Designing a nanobody against a bacterial DUF190 protein

The binder covered two helical stretches and the neighbouring loops of a bacterial DUF190 domain-containing protein, a surface rich in charged side chains. No experiment stands behind the structures or binding outcomes below; all were computed.

Target: MDGAFLRFYVHEGDRLHGKPAWEWLLARANELGIRGGSAFRAMAGFGQHRVLHEDRFFELAGTLTVEVEFIVDDAEAQRLLDIVAQEKLRVFYARIPASFGVIEG

Starting nanobody: QVQLVESGGGLVQAGGSLRLSCAASGFTDPINLMRWYRQAPGKEREWVAAIYVSDGATYYADSVKGRFTISRDNAKNTVYLQMNSLKPEDTAVYYCNVRTRRPSGITDDYWGQGTQVTVSA

The predicted pose of the binder on its target:
């Protein structure tokens, strides 16, 4: 199966529709029929302002990145990107071409 | 039993048009989205177009944008692909795909047997 590894980068404190952006994104993808997704909280990182954020007092400010990842086919990738684009949140993302499948036991 | 039957393929000259149909029957789970794929000889199968049942939103591969239109007849559970301005590189077997989604979140994919489209120079 060809498609993409789709990765969104949101801040832990970002909100959409009354919930954390990472939670909204997982729920929305599930509603669209995407078969799986995962959210990963960064222990540290830096971004647009080039300020290193660490898992200490900075974590309390909600500035750490949550990576939300999906393995999707091309129709699903376009659909999810379209849905996210309708929101007022600026979101960095990567769409990485991928081949994927399930190893049957 | 679930069936997907494609029709409307054939031989056409470059610049011409064809309309593919895919009749879906026997589905007991809700249909989530309907899609067209194609596979040219010696190449991997590639996605062409998709339509989501919930809101009718359509999506297209870059290679067909502006030339192909996917549409759906809710009453007949049939999906169409209108192919205009056909090029020799559009020559392929075209496959209908249907994805179902149960309220539990379980999804399943179903494939038709395909219909041949040949575009001559």

Numbering runs sequentially along each chain, not by an antibody scheme. Every substitution was in the binder, and each mutant was compared with the template, the best design up to that point.

1. Y52→F + S54→N changed CDR2, where Y52 lay against target R79 and S54 grazed it. In silico, the pair lowered affinity sharply. No reliable complex emerged, so the lost hydroxyl at 52 and the new amide at 54 could not be judged separately.

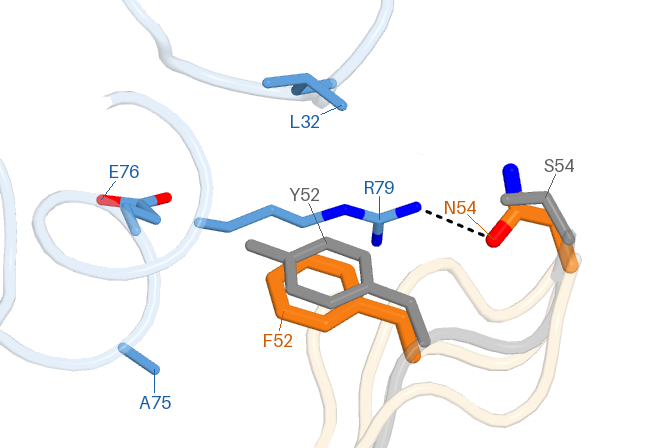
Y52→F + S54→N near target L32, A75, E76 and R79, with old side chains gray, new ones orange and target residues blue. Only one of the repeated predictions is pictured each time, with dashes for its possible hydrogen bonds; some don't hold up in repeat predictions, and the text doesn't count them.

2. R101→K replaced a CDR3 arginine that hydrogen-bonded to target N30, including its backbone, and rested on target E31. This seemed to hurt predicted binding badly, and the mutant's placement was uncertain. Lysine kept the charge, so arginine's reach and multiple hydrogen-bond donors probably mattered.

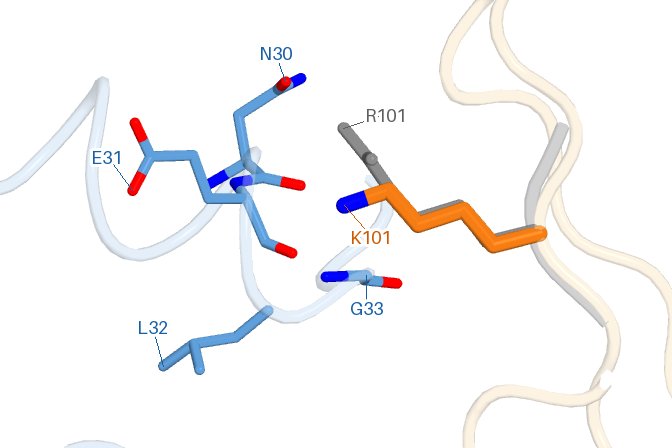
R101→K, overlaid on the template's pose, beside target N30, E31, L32 and G33.

3. Y52→H + D109→E altered the ring against target R79 and the aspartate salt-bridged to target R35. Placed in the template, they shifted modelled binding very unfavorably, leaving no trustworthy pose. The smaller ring may have packed poorly, or the longer acid may have misaligned the bridge.

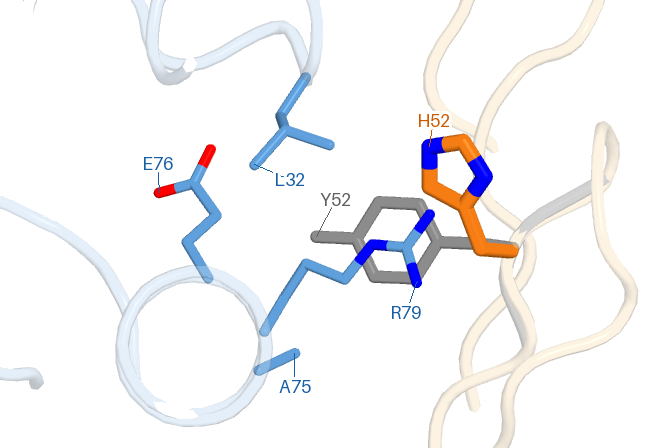
Y52→H, overlaid on the template's pose, near target L32, A75, E76 and R79.

4. A57→G removed a CDR2 methyl group that only brushed target R79. The binder was predicted to become far less potent, with no dependable binding geometry. So faint a contact did not explain this, although glycine may have loosened the loop.

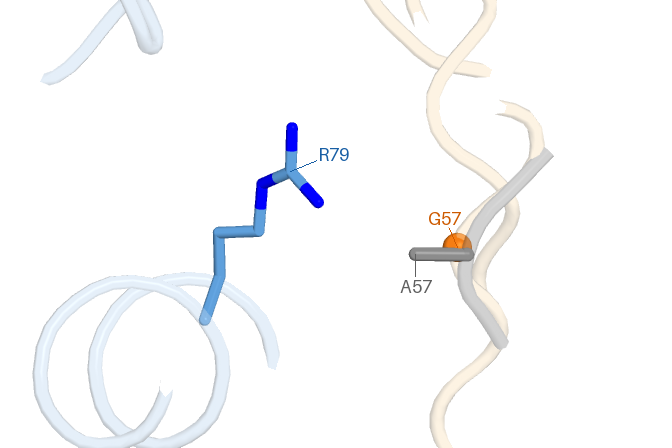
A57→G beside target R79.

5. N32→L + Y52→F + T107→I involved all three CDRs. N32 hydrogen-bonded to the backbone of target L32, Y52 leaned on target R79, and T107 lay on target G33 and hydrogen-bonded to target R35. Benchmarked against the template, this mutant ranked higher for predicted binding and replaced it. I107 packed against target G33 and R35, with a backbone hydrogen bond to the latter, and F52 still met target R79. The new leucine only skimmed target L32 and G33, and binder R101 kept just its backbone bond to target N30. Added nonpolar packing plausibly outweighed the lost polar contacts, though no substitution could be credited alone.

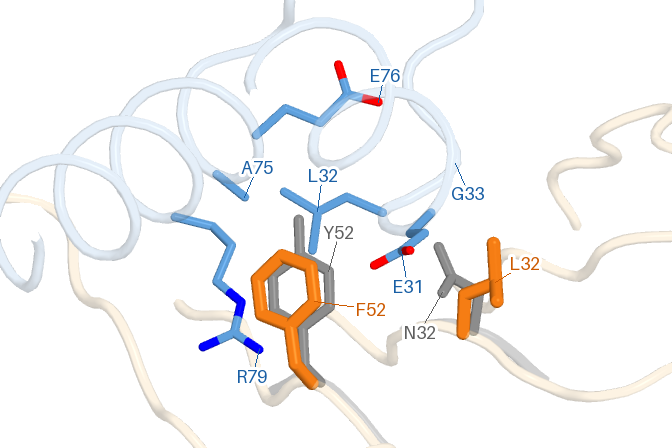
Y52→F + N32→L near target L32, G33, A75 and R79.

6. D55→S + Y59→H + R99→T changed well-connected residues. D55 formed a salt bridge with target R79, while Y59 packed along target Q78, R79 and D82 and hydrogen-bonded to the last two. R99 bridged target D73 and E76, close to the like charge of target R35. The computed effect was a steep drop in affinity, with no settled pose. Losing salt bridges and the large ring together was the likely cause.

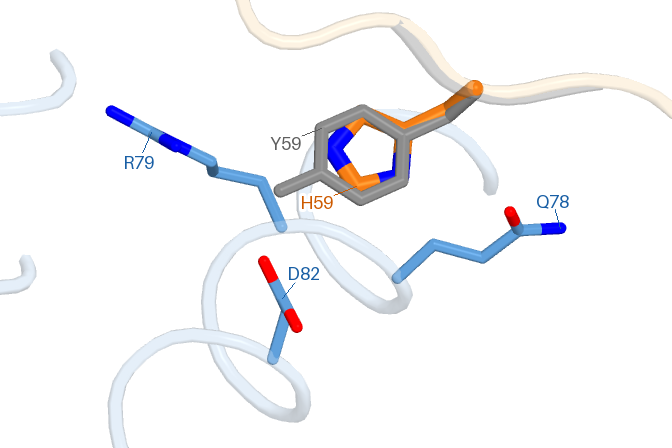
Y59→H, overlaid on the template's pose, against target Q78, R79 and D82.

7. F52→H + R101→W replaced the ring on target R79 and the arginine bonded to the backbone of target N30. These appeared very harmful to modelled binding, and the complex could not be placed with confidence. Both echoed earlier losses, suggesting that histidine suited 52 poorly, that 101 needed arginine, or both.

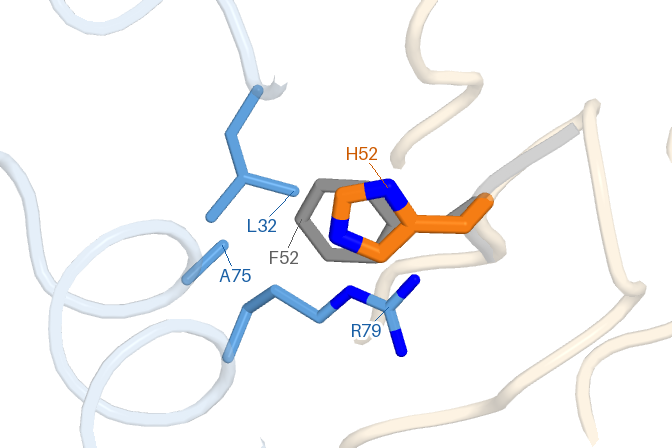
F52→H, overlaid on the template's pose, near target L32, A75 and R79.

8. Y59→Q + R99→S revisited the tyrosine on target Q78, R79 and D82 and the arginine paired with target D73 and E76. In the template, they moved predicted binding strongly downward, and no credible pose remained. Even with binder D55 intact, neutral polar groups apparently could not replace both a broad ring and a positive charge.

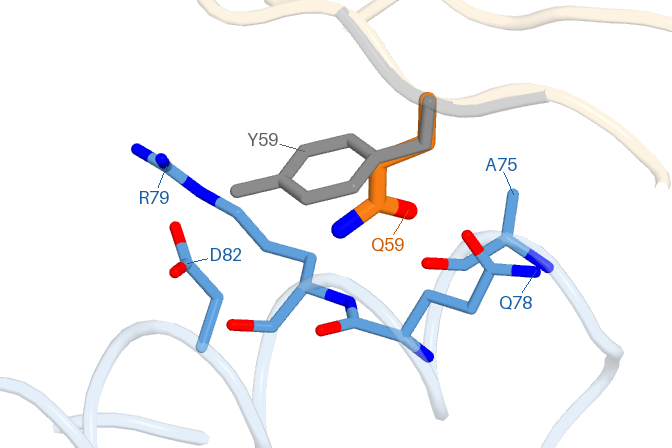
Y59→Q, overlaid on the template's pose, near target A75, Q78, R79 and D82.

9. L33→A + S54→R + I107→L changed light contacts with target L32 and R79, respectively, and the packing on target G33 and R35. The mutant was expected to be less potent than the template. L107 preserved isoleucine's contacts, but A33 and R54 made no lasting ones. Binder F52 gained packing on target A75, while Y59 lost its hydrogen bond to target R79. A positive charge placed near that arginine may have contributed.

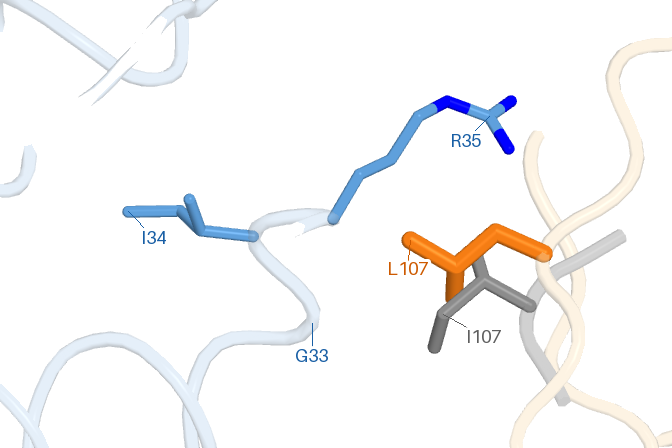
I107→L beside target G33, I34 and R35.

10. L32→H + S54→N + I107→L altered residues that skimmed target L32 and G33, grazed target R79, and packed on target G33 and R35, respectively. This mutant ranked far below the template for computed binding and had no convincing pose. L107 had held its contacts before, so suspicion fell more on the polar newcomers, especially N54, which mutant 1 also carried.

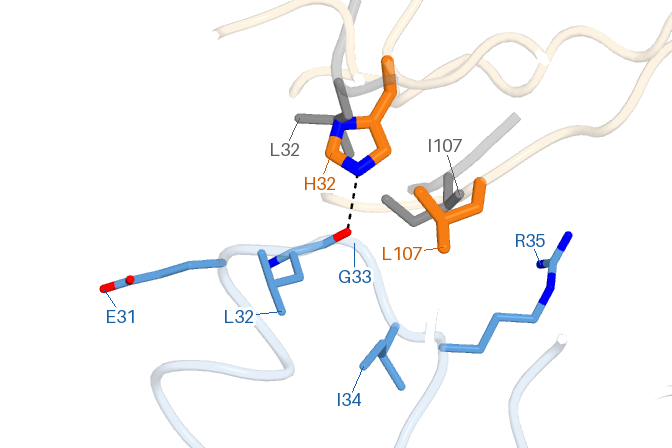
I107→L + L32→H near target E31, L32, G33 and R35.

11. F52→A + D55→Y replaced two partners of target R79, the packed ring and the salt-bridging acid. In silico, affinity fell greatly, and the binding mode was unresolved. Tyrosine at 55 presumably could not make up for both the missing charge and the gap at 52.

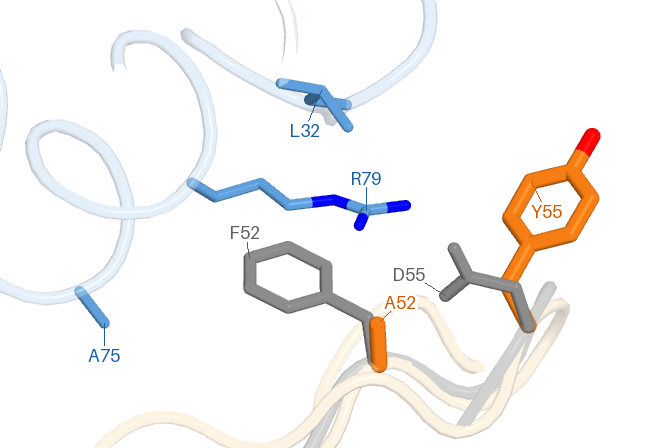
D55→Y + F52→A, overlaid on the template's pose, near target L32, A75 and R79.

12. F52→W enlarged the ring that rested on target R79. It seemed to help predicted binding, and this mutant became the template. W52 packed on target A75 as well as R79 and hydrogen-bonded to the backbone of target L32, while binder R99 gained a bond to the backbone of target G33. This lone substitution suggested that indole, with its wider face and NH donor, could link the two helical stretches.

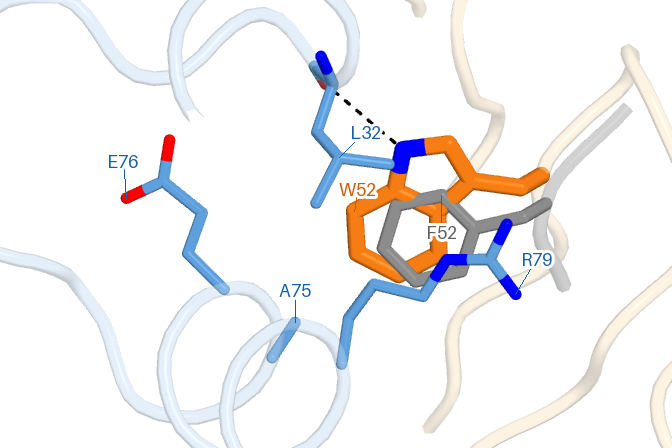
F52→W among target L32, A75, E76 and R79.

13. D55→K + A57→G reversed the charge paired with target R79 and trimmed the alanine that brushed it. Introduced into the template, the pair shifted modelled binding unfavorably. K55 formed a salt bridge with target E31 instead, G57 still grazed target R79, and binder W52 added packing on target E76. The new bridge may have been a poor trade, but the glycine, costly alone in mutant 4, could also have been responsible.

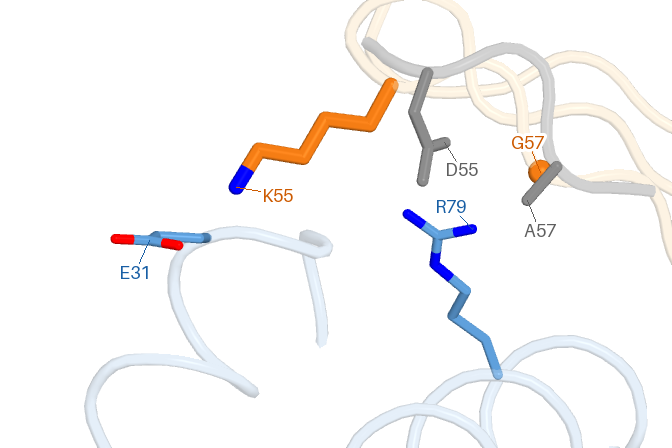
D55→K + A57→G near target E31 and R79.

14. L33→Y + R101→V + I107→V changed a slight contact with target L32, the bond to the backbone of target N30, and the packing on target G33 and R35. Predicted potency was much lower. Y33 packed against target E76 and hydrogen-bonded to it, and V107 retained isoleucine's contacts, but V101 had no stable partner. Losing the arginine was the likeliest cause, consistent with mutants 2 and 7.

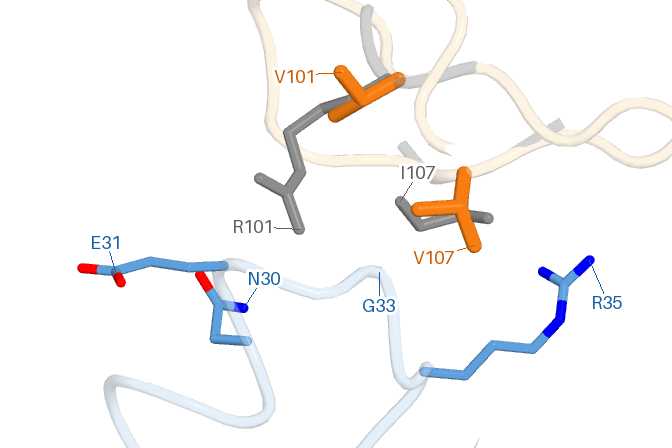
I107→V + R101→V near target N30, E31, G33 and R35.

15. P30→S + L32→A + W52→F replaced a proline without steady target contact, a leucine grazing target G33, and the tryptophan spanning target L32, A75 and R79. Against the template, the mutant ranked much lower for computed binding. S30 stayed unengaged, and A32 skimmed target L32 and G33. F52 packed on target L32 and R79 but lacked the hydrogen bond and the A75 contact, and binder Y60 lost its backbone bond to target Q78. Binder Y37 gained a bond to target D73, and R101 regained contacts with target N30 and E31, apparently without compensating. Undoing mutant 12 probably explained part of the loss.

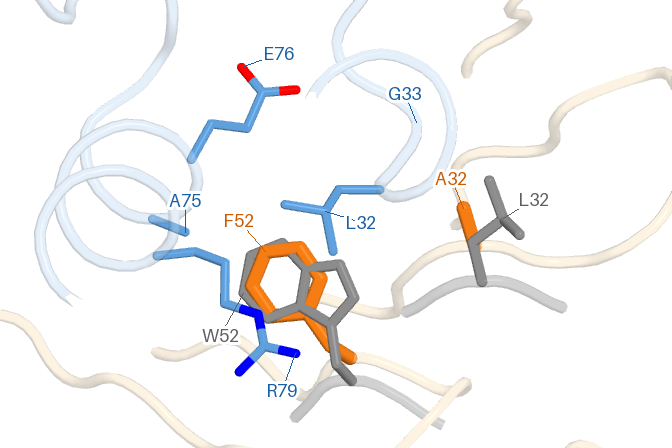
W52→F + L32→A near target L32, G33, A75 and R79.

16. L32→I + S54→F changed residues in marginal contact with target G33 and R79, respectively. The pair was predicted to raise affinity and was kept. F54 packed on target L32, I32 lightly touched target L32 and G33, and binder W52 extended onto target E76. Covering the target's leucine with a nonpolar ring was a plausible reason, though neither substitution was tested alone.

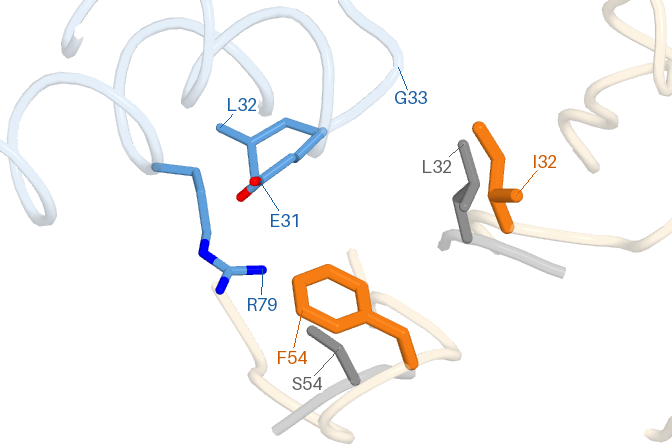
S54→F + L32→I near target E31, L32, G33 and R79.

Mutant 16 was the best overall, carrying N32→I + Y52→W + S54→F + T107→I relative to the start. Its predicted binding was far better than the starting design's, and its interface was modelled with moderate confidence.

Final nanobody: QVQLVESGGGLVQAGGSLRLSCAASGFTDPIILMRWYRQAPGKEREWVAAIWVFDGATYYADSVKGRFTISRDNAKNTVYLQMNSLKPEDTAVYYCNVRTRRPSGIIDDYWGQGTQVTVSA

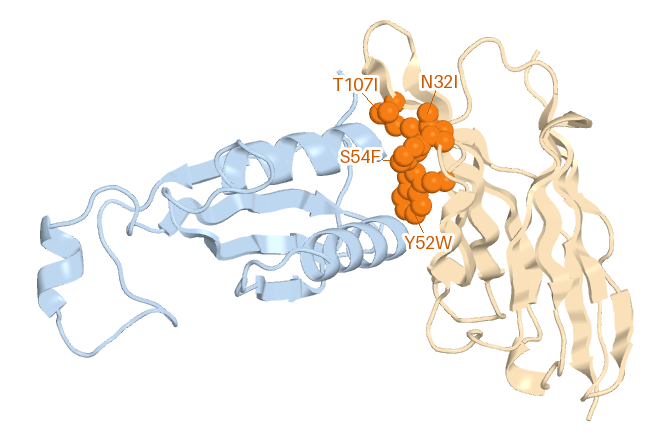
The final complex, with the target pale blue, the binder pale orange and side chains differing from the start as orange spheres.

The predictions favored a large aromatic core surrounded by matched charges. The clearest preferences were tryptophan at binder 52, spanning target L32, A75, E76 and R79, and arginine at 101, reaching the backbone of target N30. Nonpolar F54, I32 and I107 suited the patch from target L32 to R35, although they were only tested in combinations.

The favored designs also kept Y59 along target Q78, R79 and D82, and salt bridges from D55 to target R79, R99 to target D73 and E76, and D109 to target R35. Binder R35, paired with target D73, and framework W47 and Y60, on the helix around target Q78, were never varied. The predictions argued against replacing R101, shrinking the ring at 52 or placing glycine at 57, and, less directly, against asparagine or arginine at 54 and disturbing Y59 or the salt bridges.